Designing a nanobody against a clam perlucin-like protein

A tryptophan, lying where an acidic loop ran into a helix, was the landmark of this site. The target was a perlucin-like protein from the Veneridae clams, and the binder was a nanobody of 125 residues. Every structure here was modeled, and every effect on binding is a prediction drawn from those models, not a measurement.

The target: MMKILLILSFLLQAAGSACPGGWKQNGQSCYLFSHDKEDWPGAYTMCTVMNAHLVEIDDIDENKFLVSNAQSEIIARETFWMGLSDTMEEGVWTWMTSRQPSTQYTNWAPDQPSIVNSFNQYGRKQENCANFHGTQGFWSDALCSLPDYYICEKRAQSAPIVG

The starting nanobody: QVQLVESGGGLVQAGGSLRLACIASGRFSLIDAMAWFRQAPGKEREFVAAIRLSSGKQYYGESVKGRFTISRDNAKNTVYLQMNRLKPEDTAVYFCAALAFPLDGRHPNEPTFFWGQGTQVTVSS

Here is the predicted structure of the unmutated complex.
């Protein structure tokens, strides 16, 4: 009785995670590469209505996973909005869902984020949103108003355990 | 403050059609999208469709793509969900939602949902 209960409890916790159709699984996360373009706020909104968020890239293995899956899409040469912005404080790039500064892992392209070419007539930088390059996985800052593809991320849902 | 009122739910036979309406009132300066969600008993709330107010772009969940159409009235704060070829698995309470995305020029806040009370849709076999 006790041993059977412990086995069932362990099996319930080991139930496989699943991603919805069209989403790519990596560990405990599901990722969607959009086939439509939005500006950054629109991309944020669309991920949110799908119970997801714009992708947050925490380490090199996650970055490599995204490159591999972008290359398997017909849009592999494109850029994708990600959940990284410095709109809260200029120059301080923050993951907008986790609210963590991007100090542990970054993959900015050379000379990024840009300092010089984006200032408006009031001296404020206007490239306050980050996109992910599907070809090599580098990040760039860009105008949040530009239309771009986007990557949504959400936690993989546990399936009910039968048994 | 945004208030949402759904209408158009009811009982319909499989293969039939229904049209839901969501009338929104209140202040919309921060509303970026209107959406429909549904929840069947014992299940999590499921995304059905969304329309982005600035562009009119429409988005659909996989289970309803090709059968449901979201639209809005150009002159009113009303969003519709046309549901065709209904199946028993479409049986649920359907909720209208408004998604606020702050227009603060310095930083986005977390999105906020405003929810309607829901309308029951029952599809009999």
């Amino acid at each position: 009785m006790m041993k059977i209960l412990l086995i069932l409890s362990f099996l319930l916790q080991a139930a496989g995670s699943a991603c919805p159709g069209g989403w790519k699984q990596n560990g405990q996360s599901c990722y969607l590469f959009s086939h439509d373009k939005e500006d950054w706020p629109g991309a944020y909104t669309m991920c949110t209505v799908m119970n997801a968020h714009l992708v947050e890239i925490d380490d090199i293995d996650e970055n490599k996973f995204l490159v591999s899956n972008a290359q398997s899409e017909i849009i592999a040469r494109e850029t994708f909005w990600m959940g990284l912005s410095d709109t809260m404080e200029e120059g301080v790039w923050t993951w907008m869902t986790s609210r963590q500064p991007s100090t542990q892992y970054t993959n900015w392209a050379p000379d990024q984020p840009s300092i010089v070419n984006s200032f408006n007539q009031y001296g404020r930088k206007q490239e306050n949103c980050a996109n992910f390059h599907g070809t090599q996985g580098f990040w760039s800052d860009a105008l949040c108003s530009l239309p771009d593809y986007y990557i949504c991320e959400k936690r993989a849902q546990s399936a009910p355990i039968v048994g | 403050q945004v208030q949402l009122v759904e209408s158009g739910g009811g009982l319909v036979q499989a293969g039939g059609s229904l049209r839901l309406a969501c009338i929104a009132s209140g202040r919309f300066s921060l509303i970026d999208a209107m959406a429909w969600f549904r929840q069947a008993p014992g299940k999590e709330r499921e995304f059905v469709a969304a329309i982005r107010l600035s562009s009119g772009k429409q988005y659909y969940g996989e289970s309803v793509k090709g059968r449901f159409t979201i639209s809005r009235d150009n002159a009113k704060n009303t969003v519709y969900l046309q549901m065709n070829r209904l199946k028993p698995e479409d049986t649920a309470v359907y909720f209208c939602a408004a998604l606020a995305f702050p227009l603060d020029g310095r930083h986005p806040n977390e999105p906020t949902f405003f929810w309607g009370q829901g309308t029951q849709v029952t599809v009999s076999s």

Residues were numbered sequentially along each chain, without an antibody numbering scheme. Each design was built from the best design so far, beginning with the starting nanobody, which could not be placed on the target with confidence.

Design 1. According to the structural model, swapping the binder's Asp32 to Asn in CDR1 and Pro111 to Tyr in CDR3 decreased binding. The first swap removed a charge and the second added a large ring, but the complex was uncertain both before and after, so no contacts could explain the result. We stayed with the starting sequence.

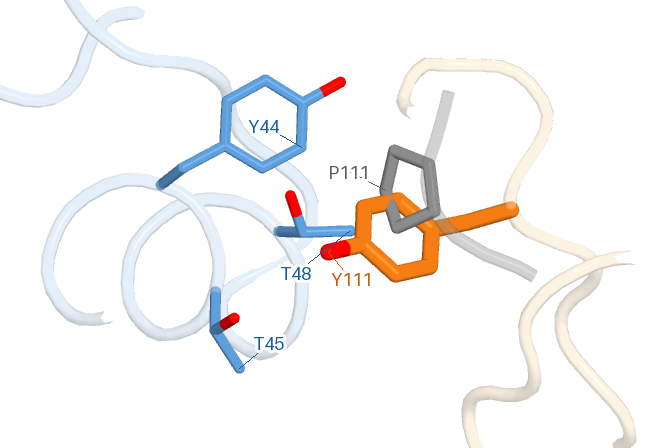
Pro111 to Tyr near the target's Tyr44, Thr45 and Thr48, with the old side chain gray, the new one orange and target residues blue, as in all the close-ups. Throughout, dashed lines are the polar contacts of just the one model drawn; a bond that most other predictions lack is treated as absent in the text.

Design 2. Once Asp32 to Ala and Asn109 to Pro were introduced, the nanobody became a tighter binder in the prediction. A credible pose appeared, with Ala32 grazing the target's Thr45 and Pro109, in CDR3, brushing its Tyr44 and Arg99. Shedding a charge near an acidic surface may have helped, as may stiffening the loop, but the two effects could not be separated. Both swaps were kept.

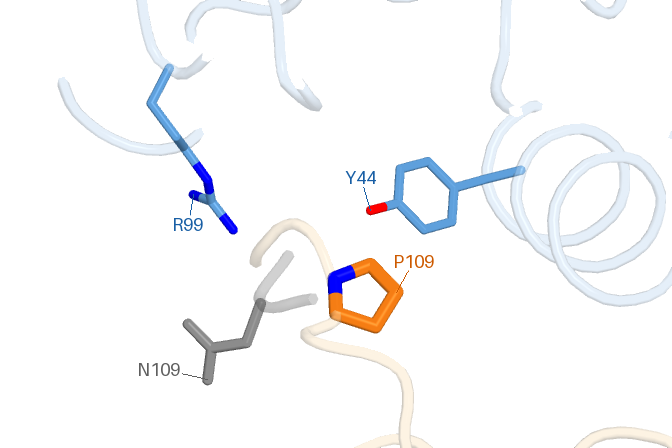
Asn109 to Pro, with the target's Tyr44 and Arg99.

Design 3. The binder bearing Pro111 to Val was predicted to engage the target more tightly than the best design so far. Proline had rested against the target's Thr48 alone, whereas valine reached Tyr44 and Thr45 too, suggesting that a compact, branched group suited this face of the helix. The whole pose shifted. The binder's Phe101 met the target's Trp40 and Pro41, and its Arg52 met Glu38, while contacts with the target's Lys37, Val49 and Met50 were lost. Valine was carried forward.

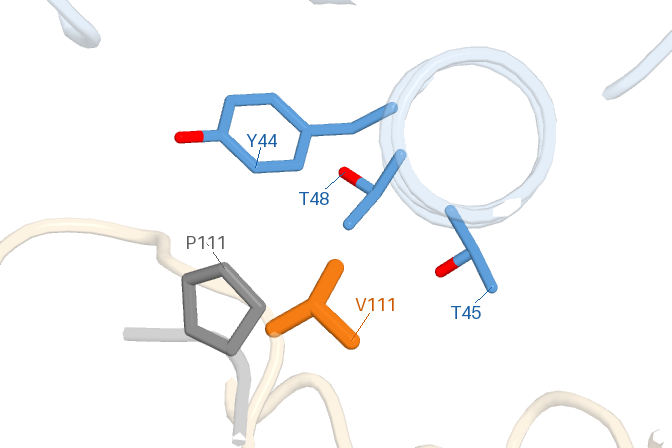
Pro111 to Val, with the target's Tyr44, Thr45 and Thr48.

Design 4. In the model, Leu99 to Phe in CDR3 sharply decreased binding. Leucine had sat against the target's Thr45, and with phenylalanine the nanobody no longer had a reliable placement. The rigid ring was probably too bulky for the space beside the helix. Leucine stayed.

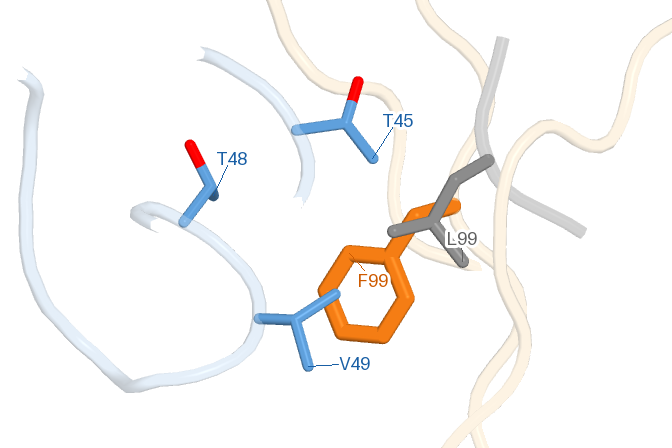
Leu99 to Phe, with the target's Thr45, Thr48 and Val49.

Design 5. With Val111 to Asn, the nanobody became a much weaker predicted binder. Valine's contacts with the target's Tyr44, Thr45 and Thr48 gave way to an uncertain complex. Asparagine is similar in size, so the likely trouble was a polar amide where a nonpolar surface had fitted. We retained valine.

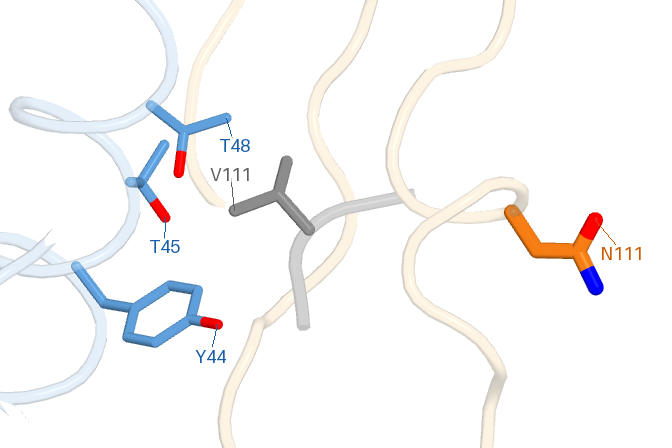
Val111 to Asn, laid onto the earlier design's pose, with the target's Tyr44, Thr45 and Thr48.

Design 6. The binder carrying Lys57 to Asn in CDR2 was expected to hold the target more tightly. Lysine had simply leaned on the target's Asp36. Asparagine kept that contact and added hydrogen bonds to Glu38 and the backbone of Lys37. Nearby, the binder's Ser55 gained a hydrogen bond to Glu38, and its Tyr59 traded one with Asp36 for one with Tyr150. A short, well-placed amide apparently offered this acidic loop more than a long positive side chain did. The swap was adopted.

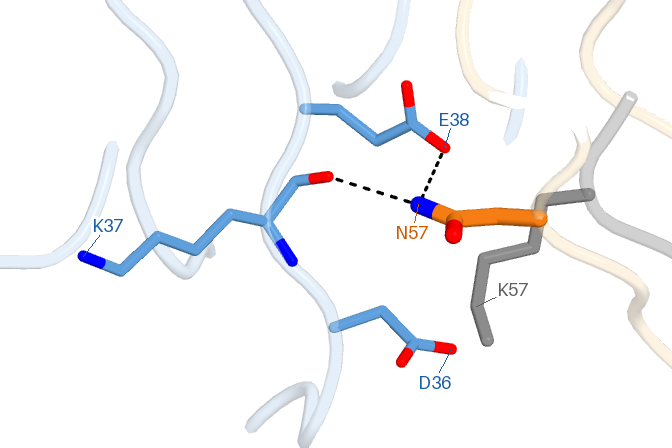
Lys57 to Asn, with the target's Asp36, Lys37 and Glu38.

Design 7. According to the model, Arg52 to Lys in CDR2, together with Pro108 to Ala in CDR3, decreased binding. Lysine preserved arginine's salt bridges to the target's Glu38 and Asp39, and alanine still lay against its Met88 and Arg99. The visible loss was the hydrogen bond from the binder's Ser55 to Glu38. A looser CDR3 might also have mattered, but neither swap could be singled out, and both were dropped.

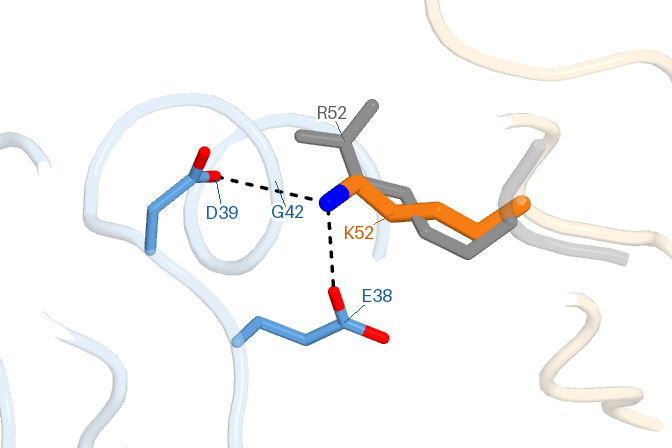
Arg52 to Lys, with the target's Glu38, Asp39 and Gly42.

Design 8. Once Arg52 to Asn was introduced, the nanobody became a tighter binder in the calculation. Arginine's two salt bridges and its contact with the target's Gly42 disappeared, as did a backbone hydrogen bond from the binder's Pro109 to Tyr44. In exchange, asparagine nestled against the target's Glu38 and hydrogen-bonded to it. The contacts alone did not explain the gain, though a short side chain may have fitted more easily than arginine or lysine. Asparagine went forward.

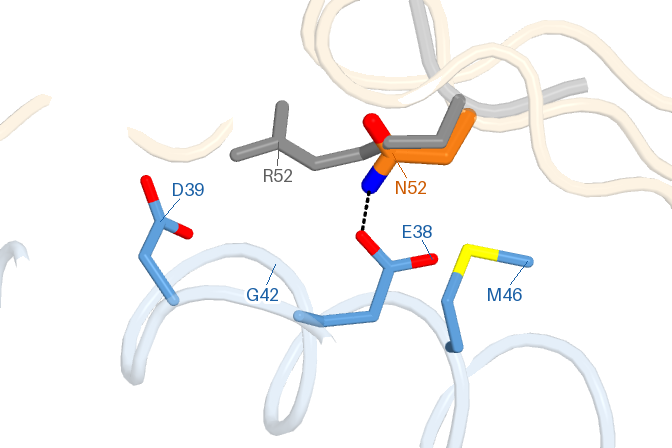
Arg52 to Asn, with the target's Glu38, Asp39, Gly42 and Met46.

Design 9. The binder bearing Glu110 to Ile and Phe113 to Gly, both in CDR3, was predicted to engage the target far less tightly than the best design so far. Glutamate had only skimmed the target's Arg99, while phenylalanine had covered its Thr48. Afterward there was no trustworthy pose. Removing the ring and loosening the backbone was a plausible cause, but the lost charge could have contributed. Neither swap survived.

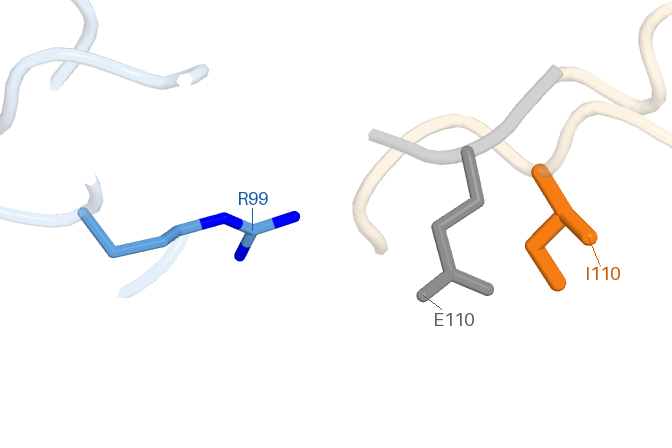
Glu110 to Ile, with the target's Arg99.

Design 10. In the structural model, Ser54 to Lys in CDR2 and Leu103 to Arg in CDR3 increased binding. Neither original residue had a lasting contact. Lysine formed a salt bridge with the target's Asp39, which had lost its earlier partner in design 8, while arginine found no stable contact. The binder's Pro109 also recovered its backbone hydrogen bond to Tyr44. The salt bridge was the more obvious explanation, although it was never tested alone. We kept both swaps.

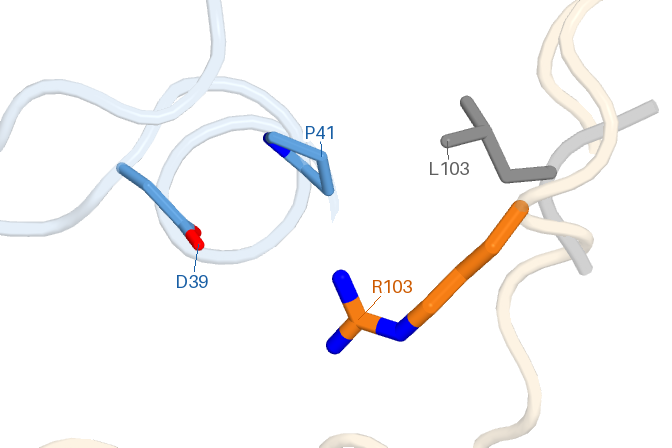
Leu103 to Arg, with the target's Asp39 and Pro41.

Design 11. Once Ser55 to Asp was made, the nanobody became a far weaker binder by prediction. Serine had hydrogen-bonded to the target's Glu38, and aspartate put a negative charge beside that same carboxylate. The repulsion seemed to unsettle the wider interface, since the binder's Ala32, Asn52 and Phe101 lost their packing against Thr45, Glu38 and Trp40, respectively. Serine remained.

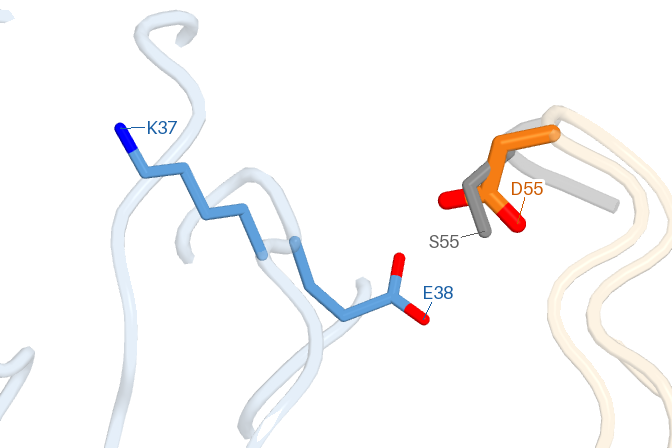
Ser55 to Asp, with the target's Lys37 and Glu38.

Design 12. The binder with Ala33 to Val in CDR1 and Gly56 to Ser in CDR2 was expected to bind about as tightly as the best design so far. Valine pressed against the target's Thr45 and Met46, which alanine had only grazed, and position 56 stayed out of regular contact. The binder's Ala50 also reached Met46, and its Glu110 formed a salt bridge with the target's Arg99. These extra contacts brought no clear benefit, and the swaps were left behind.

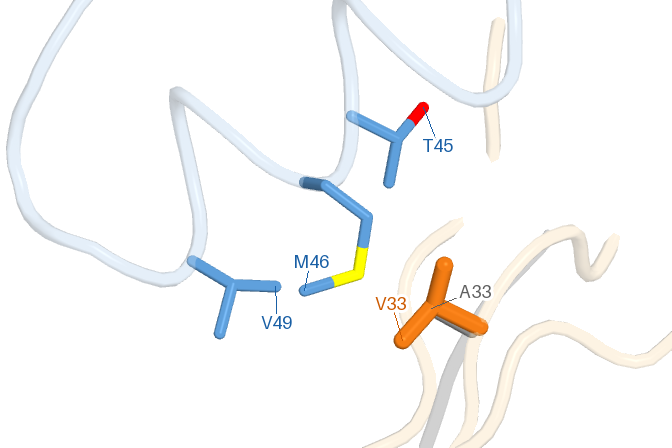
Ala33 to Val, with the target's Thr45, Met46 and Val49.

Design 13. According to the model, Arg103 to Leu and Pro109 to Val left binding essentially unaffected. Unlike arginine, the restored leucine settled against the target's Trp40, Pro41, Thr87 and Cys144. Valine kept proline's contacts with Trp40, Tyr44 and Met96, adding one with Met88 and a backbone hydrogen bond to the target's Arg99. However, the binder's Pro108 let go of Met88 and Arg99, so gains and losses may have canceled. We did not adopt the pair.

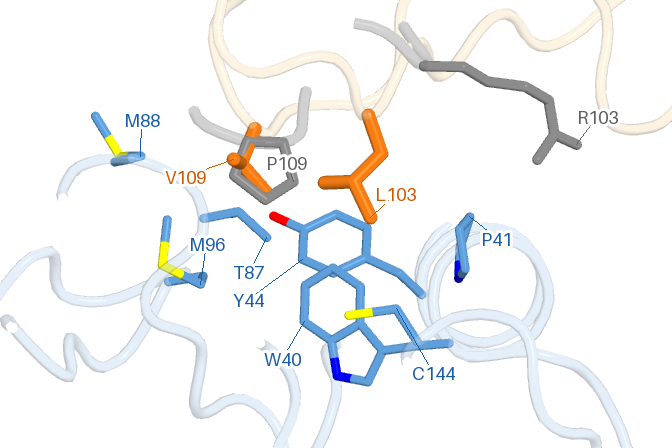
Pro109 to Val and Arg103 to Leu, with the target's Trp40, Pro41, Tyr44, Thr87, Met88, Met96 and Cys144.

Design 14. With His107 to Ser in CDR3, the nanobody became neither a tighter nor a weaker predicted binder. Both side chains made only glancing contact with the target's Met88, as one might expect at a tolerant edge of the interface. Histidine stayed.

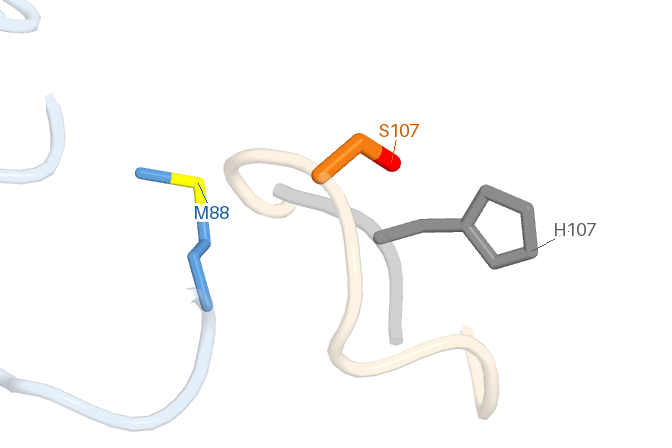
His107 to Ser, with the target's Met88.

Design 15. The binder bearing Val111 to Lys was computed to engage the target less tightly than the best design so far. Of valine's three partners on the target, lysine held only Thr48. The pose moved, bringing new contacts with Glu38, Met46 and Val49 but pulling the binder's Phe101 off Trp40 and its Ala32 off Thr45. Lysine's hydrocarbon stem may have preserved some packing that asparagine could not, but valine still fitted better and was retained.

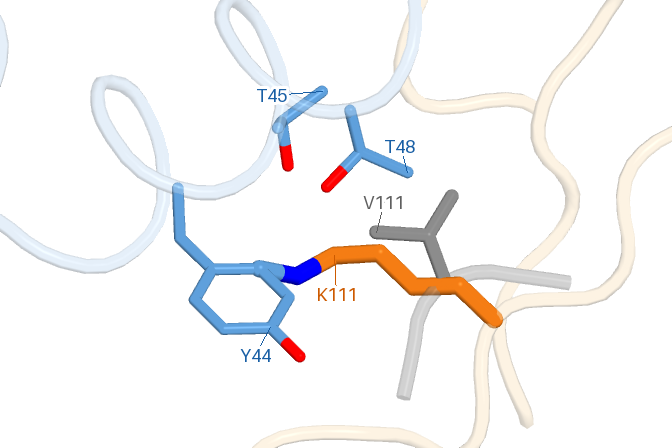
Val111 to Lys, with the target's Tyr44, Thr45 and Thr48.

The best overall was design 10, which had a confidently modeled interface and was predicted to bind far better than the start. It carried Ala32, Asn52, Lys54, Asn57, Arg103, Pro109 and Val111.

Its sequence: QVQLVESGGGLVQAGGSLRLACIASGRFSLIAAMAWFRQAPGKEREFVAAINLKSGNQYYGESVKGRFTISRDNAKNTVYLQMNRLKPEDTAVYFCAALAFPRDGRHPPEVTFFWGQGTQVTVSS

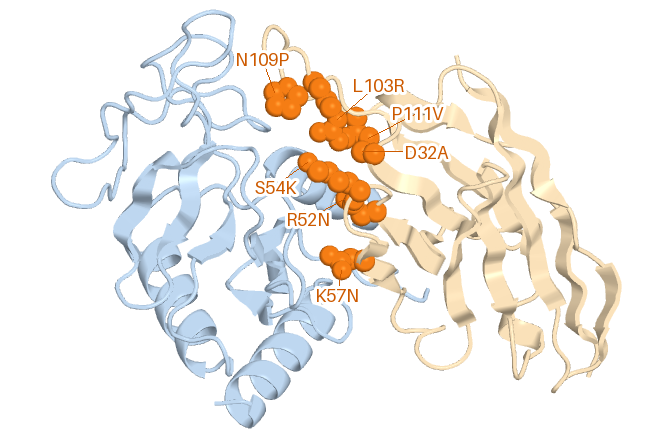
The final complex, with the target pale blue, the binder pale orange and the side chains that differ from the start as orange spheres.

So what did this target want? Along its helix, from Trp40 to Val49, the predictions favored nonpolar side chains of the right size. The binder's Val111 was the clearest case, joined by Leu99, Phe101, Pro109, Phe113 and a small Ala32, with Pro108 resting on the neighboring loops. At the target's acidic loop, they favored short, neutral hydrogen-bond donors, with the binder's Asn52, Ser55 and Asn57 gathered around Glu38 and supported by Tyr59, while Lys54 reached Asp39. They argued against a negative charge at binder position 55, an aromatic ring at 99, a polar or charged side chain at 111, and stripping Glu110 and Phe113 together. Extra contacts alone did not guarantee better predicted binding.